# Nanobody variants against the thioesterase PaaI

This site on the bacterial acyl-coenzyme A thioesterase PaaI is largely made of loops, with short stretches of helix and strand. It mixes prolines and leucines with small polar residues and few charges, so a binder must cover scattered nonpolar patches without stranding the polar groups between them.

Target sequence: MSTLNPPSDPYMRLLGLEVRHLGPGQAVLAGCVQAQHLNIHGYGHGGFIYSLADAAFALASNSHGVPAVALATHLEHFKAVREGDVLEAHAREENLGRRTATYRIEIRRNTDLVALFTGTVFRMSKETS

Starting nanobody (VHH) sequence: QGQLVESGGGLVQPGGSLRLSCADAGSTENFMAMAWYRQAPGKERELVARIYSIGSLTYADFVKGRFTISRDNAKSTLYLQMNSLKPEDTAMYYCARLDYSYRDGKHYWGQGTRVTVSA

All structures and binding effects described here, however plausible, are computed rather than measured. Residues are numbered sequentially along each chain, not by an antibody scheme. Every edit is made in the binder, and each mutant is built from and compared with the working design, the best so far. At first this is the starting nanobody, which has no reliable modelled pose on the target.

Mutant 1. It seems from the prediction that G to F at position 105, in CDR3, is highly favorable to binding. The complex now takes a definite pose, yet F105 holds no consistent contact with the target at this stage, so its contacts do not explain the gain. Replacing a flexible glycine may help to order the loop. The edit enters the working design.

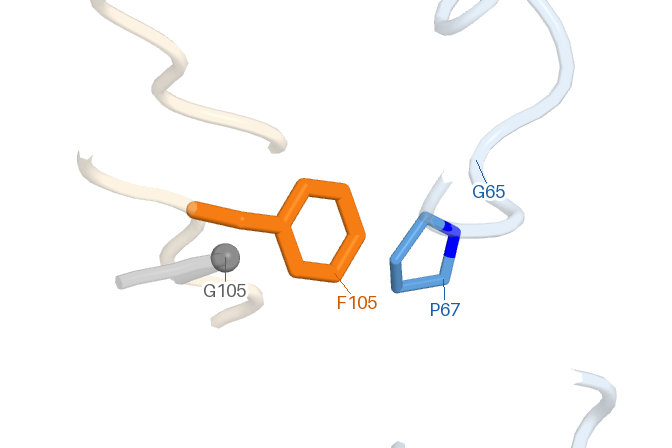
G to F at position 105 near target G65 and P67, with the old binder laid onto the new pose, the old side chain gray, the new one orange and target residues blue. Each close-up shows one of several predicted models, with close polar atoms joined by dashes; some don't hold up in repeat predictions, and the text doesn't count them.

Mutant 2. The variant with T to F at position 58, in CDR2, shows no real gain or loss in predicted binding. The ring rests against target P24, which threonine only grazes. Elsewhere, binder Y100 picks up target S8 while binder I54 loses target P6, so the changes may cancel. T58 stays.

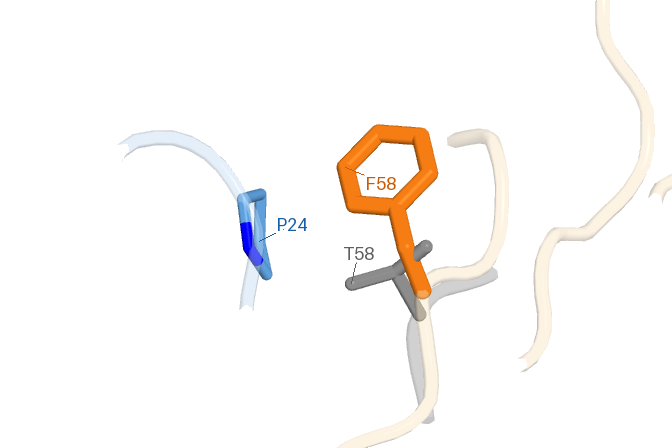
T to F at position 58, beside target P24.

Mutant 3. Our model suggests that S to F at position 53 (CDR2) with Y to K at position 100 (CDR3) hardly affects recognition of the target. F53 extends serine's contact with target L4 to N5 and P6. K100 keeps tyrosine's contact with target L59, adds P7 and M12, and forms a salt bridge with D9. Binder T28 and E29 also gain contacts, but binder I54 lets go of target P6 and L22, perhaps offsetting the additions. Neither edit is kept.

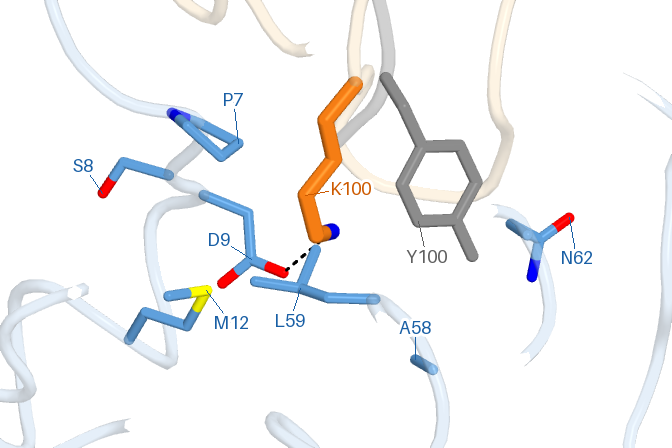
Y to K at position 100, with target P7, D9, M12 and L59.

Mutant 4. Should the binder carry Y to W at position 52, in CDR2, its affinity is predicted to fall sharply. The tyrosine lies against target L22, G23, P24 and S63 and hydrogen bonds to the S63 backbone. With tryptophan no reliable pose emerges, possibly because the larger ring neither fits this space nor reproduces the bond. Y52 stays.

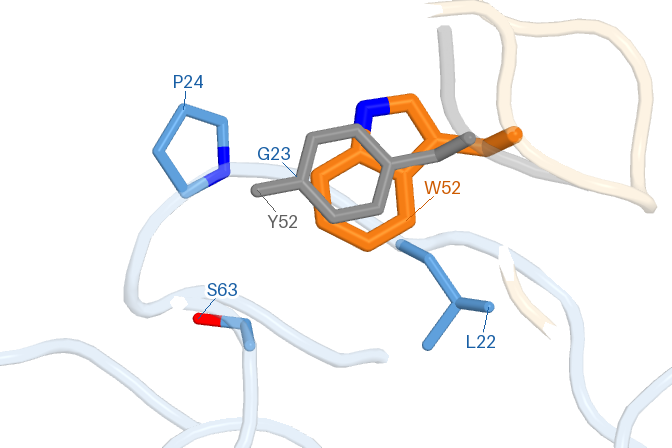
Y to W at position 52, among target L22, G23, P24 and S63.

Mutant 5. Placed in the working design, S to A at position 53 and S to T at position 101 seem inconsequential for predicted binding. A53 trades serine's packing against target L4 for glancing contacts from L4 to P7. In CDR3, S101 has no regular partner, and T101 only brushes target D9. These small changes are not carried forward.

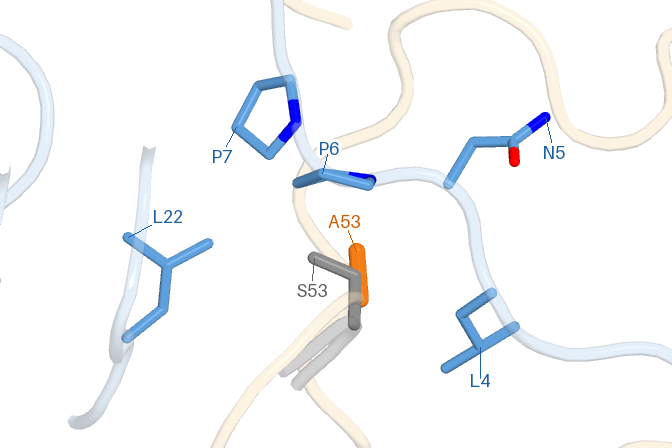
S to A at position 53, with target L4 to P7 and L22.

Mutant 6. The variant with R to T at position 50, in CDR2, is one to drop, as it is predicted to bind far worse. The arginine hydrogen bonds to the backbone of target H64, and without it the pose becomes uncertain. Threonine is probably too short to span that distance.

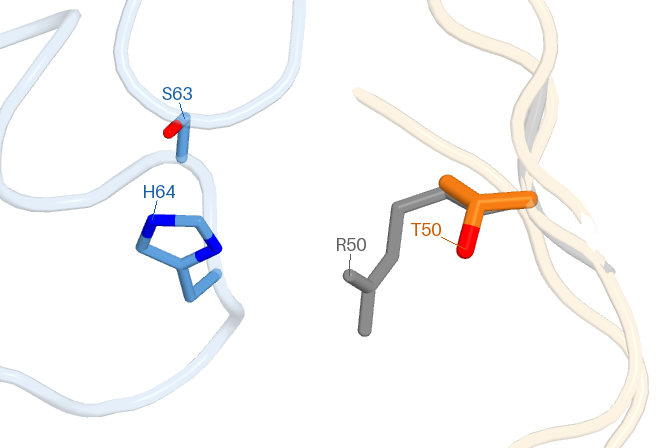
R to T at position 50 near target S63 and H64, with the mutant laid onto the earlier pose.

Mutant 7. Our model suggests that S to R at position 56, in CDR2, hinders recognition. Both residues make the same main-chain hydrogen bond with the backbone of target L22, so the contacts leave the loss unexplained. S56 stays.

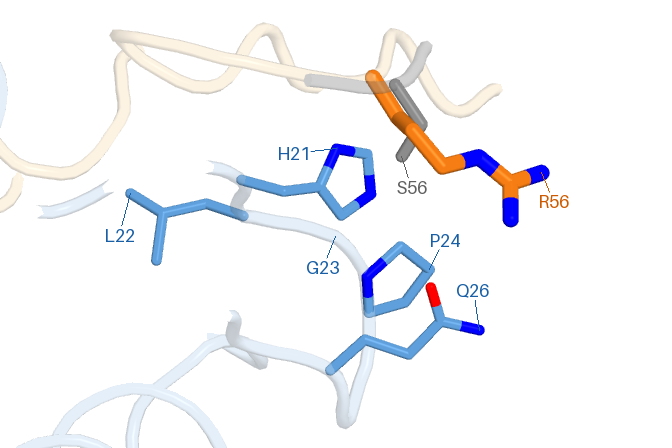
S to R at position 56, with target H21 to P24 and Q26.

Mutant 8. With G to L at position 55 and Y to T at position 100, affinity is expected to fall steeply. In the working design, G55 of CDR2 skims target H21 and L22, and Y100 leans on target L59. The mutant cannot be placed reliably and is set aside. Crowding at 55 or lost packing at 100 could be responsible.

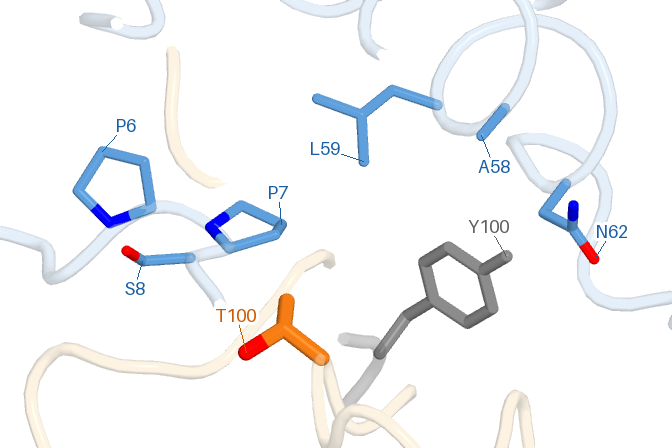
Y to T at position 100 near target P7, L59 and N62, with the mutant laid onto the earlier pose.

Mutant 9. It seems that S to D at position 53 is very unfavorable to modelled binding. Serine sits against target L4, whereas aspartate only grazes T3, L4 and N5. Binder F31 also loses target L4, and binder I54 loses target L22. Since mutants with alanine or phenylalanine here are tolerated, a negative charge beside leucine is a likelier cause than size. S53 stays.

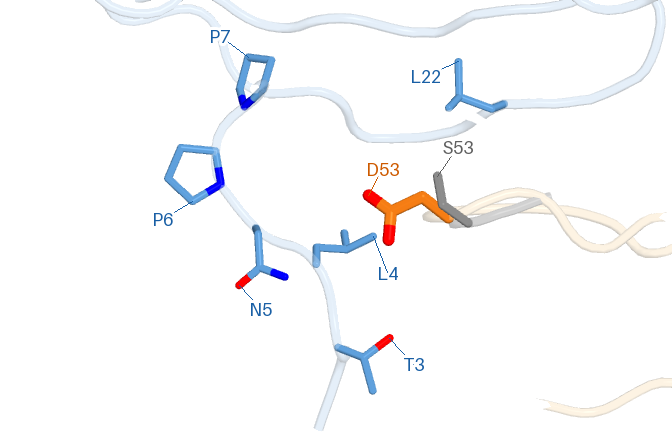
S to D at position 53, with target T3 to P7 and L22.

Mutant 10. The CDR1 variant with F to I at position 31, M to Y at position 32 and A to F at position 33 is a keeper, predicted to bind better. I31 preserves the contact with target L4. Y32 retains methionine's contacts with target P7, L59 and S63, adds L22, and hydrogen bonds to the L59 backbone. F33 reaches target G65, whereas alanine has no lasting contact. Broader nonpolar coverage may help, but no single edit can take the credit. All three join the working design.

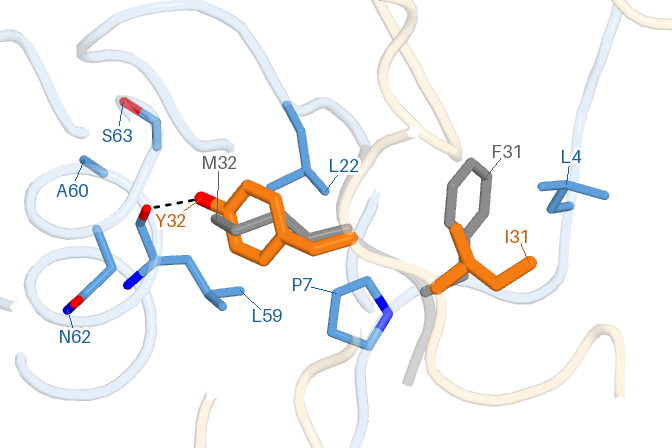
M to Y at position 32 and F to I at position 31, with target L4, P7, L22, L59 and S63.

Mutant 11. Our model suggests that Y to T at position 52, I to Q at position 54 and G to N at position 55 together severely hinder recognition. The edits remove the Y52 ring and the I54 side chain, which covers target P6, R20 and L22, and add bulk near target H21. No dependable pose remains, plausibly because polar side chains replace this packing poorly. None is kept.

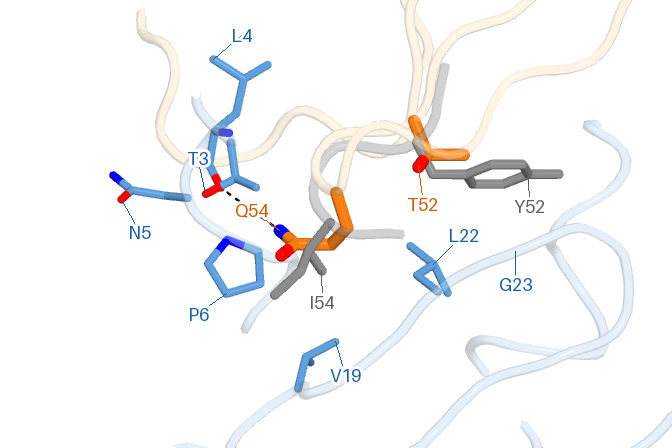
I to Q at position 54 and Y to T at position 52, with target P6, V19, L22 and G23.

Mutant 12. Should the binder carry E to F at position 29, in CDR1, its computed affinity drops a long way. The glutamate makes only slight contact with target N5, which does not explain why the mutant lacks a settled pose. The working design is unchanged.

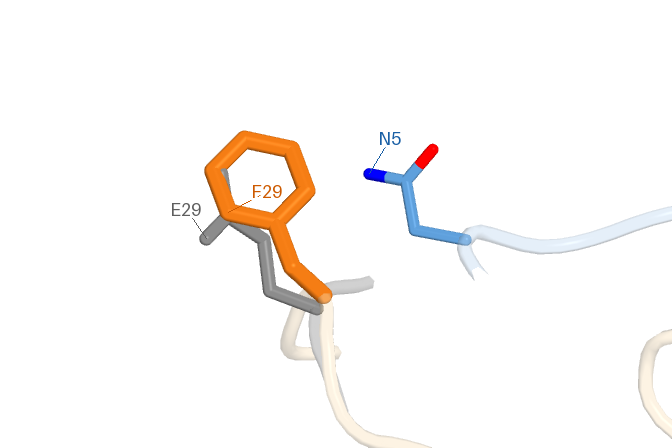
E to F at position 29 near target N5, with the mutant laid onto the earlier pose.

Mutant 13. Together, G to I at position 55, S to I at position 56 and Y to T at position 102 seem strongly unfavorable to predicted binding. Beforehand, binder S56 pairs backbone to backbone with target L22, and Y102 of CDR3 rests on target P10. Afterwards the pose is unresolved. Two branched residues may distort CDR2, or threonine may leave the proline uncovered. The edits are discarded.

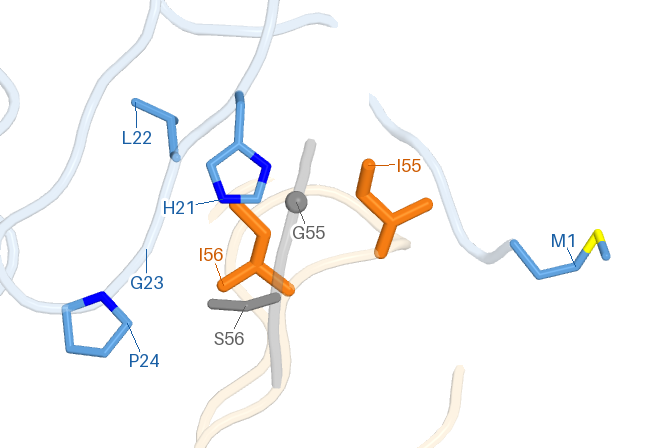
S to I at position 56 and G to I at position 55 near target H21 to P24, with the mutant laid onto the earlier pose.

Mutant 14. The variant with Y to F at position 52 is dropped, being predicted to bind worse. The ring still meets target L22, G23, P24 and S63, but the hydrogen bond to the S63 backbone is gone. A new salt bridge between binder R103 and target D54 does not make up the difference. The tyrosine hydroxyl therefore appears to matter in its own right.

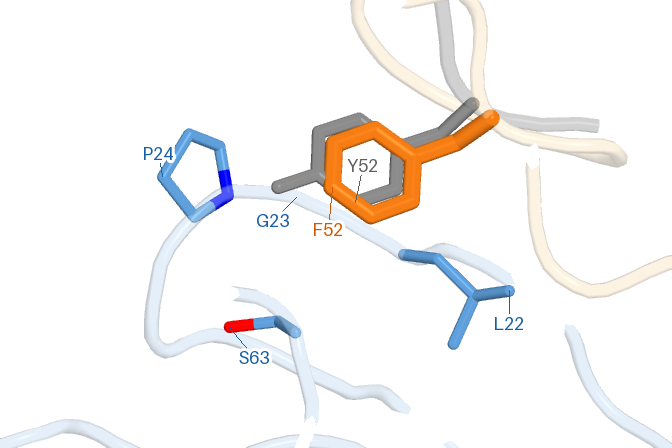
Y to F at position 52, among target L22, G23, P24 and S63.

Mutant 15. Our model suggests that E to F at position 29 with Y to M at position 32 greatly enhances recognition. F29 presses against target N5, which glutamate only brushes. M32 gives up the hydrogen bond to target L59 but keeps tyrosine's packing partners and adds target N62. Binder T28 gains packing with target S2 and L4 and a hydrogen bond to N5, while binder S53 loses a backbone bond to target L4. Mutant 12 differs from this one only in having Y32, so F29 seems to depend on its context, perhaps needing the flexible methionine to let CDR1 settle. Both edits are kept.

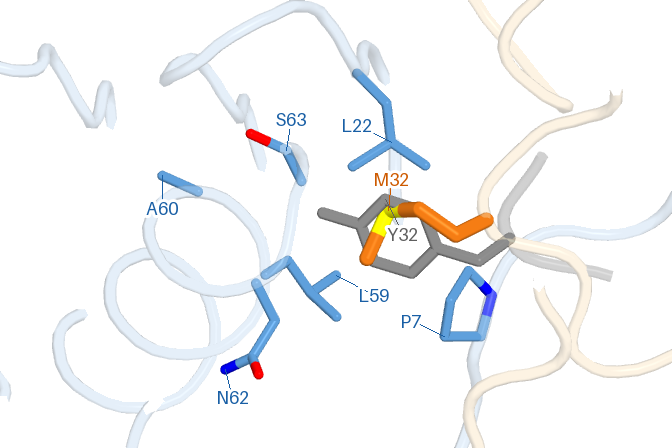
Y to M at position 32, with target P7, L22, L59, N62 and S63.

Mutant 16. Should the binder carry F to W at position 29, I to V at position 54 and G to K at position 55, its affinity is expected to fall heavily. In the working design, F29 meets target N5, I54 spans target P6 and V19 to L22, and G55 lies by target H21 and L22. The mutant has no trustworthy pose and is rejected. Extra bulk at 29 or 55, or shorter reach at 54, could each contribute.

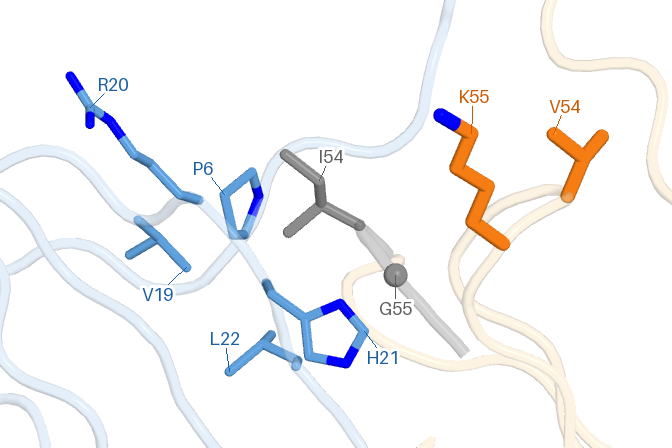
I to V at position 54 and G to K at position 55 near target P6 and V19 to L22, with the mutant laid onto the earlier pose.

Mutant 17. It seems that F to Q at position 33 with Y to Q at position 100 is highly unfavorable to modelled binding. F33 covers target G65, while Y100 lies against target P7, L59 and N62 and hydrogen bonds to N62. With two glutamines the binder finds no clear placement, which suggests that at least one ring is needed. Both rings stay.

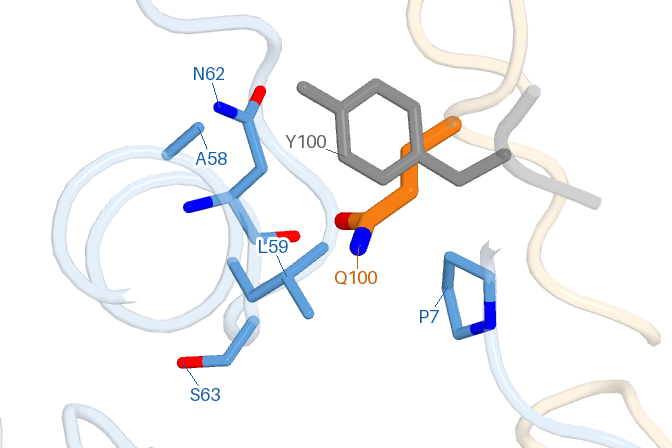
Y to Q at position 100 near target P7, L59 and N62, with the mutant laid onto the earlier pose.

The best design overall is mutant 15, which has a confidently modelled interface and is predicted to bind far better than the start. It differs from the start by E to F at position 29, F to I at position 31, A to F at position 33 and G to F at position 105.

Final sequence: QGQLVESGGGLVQPGGSLRLSCADAGSTFNIMFMAWYRQAPGKERELVARIYSIGSLTYADFVKGRFTISRDNAKSTLYLQMNSLKPEDTAMYYCARLDYSYRDFKHYWGQGTRVTVSA

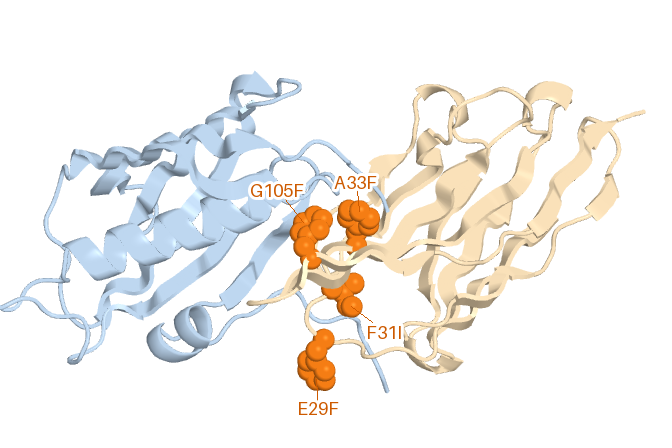
The whole final complex, with the target pale blue, the binder pale orange and side chains that differ from the start as orange spheres.

The predictions favor a binder that combines nonpolar packing with hydrogen bonds to the target's backbone. In CDR1, that means hydrophobic side chains: F29 on target N5, I31 on target L4, a flexible M32 among target P7, L22 and L59, and F33 over target G65. In CDR2, it means the long R50 and the hydroxyl-bearing Y52, which reach the backbone of target H64 and S63 respectively, while a hydrophobic I54 and a small S56 pair with the backbone of target L22. CDR3 supplies rings, with Y100 on target L59, Y102 on target P10 and, in the final model, F105 across target N62 and G65 to P67. Lysine at 100 is also tolerated in one combination.

The predictions argue against aspartate at binder position 53, arginine at 56, threonine at 50, phenylalanine or tryptophan at 52, and F29 paired with Y32. They also favor leaving glycine at 55, since every mutant that replaces it fares far worse, although each of those carries other edits too.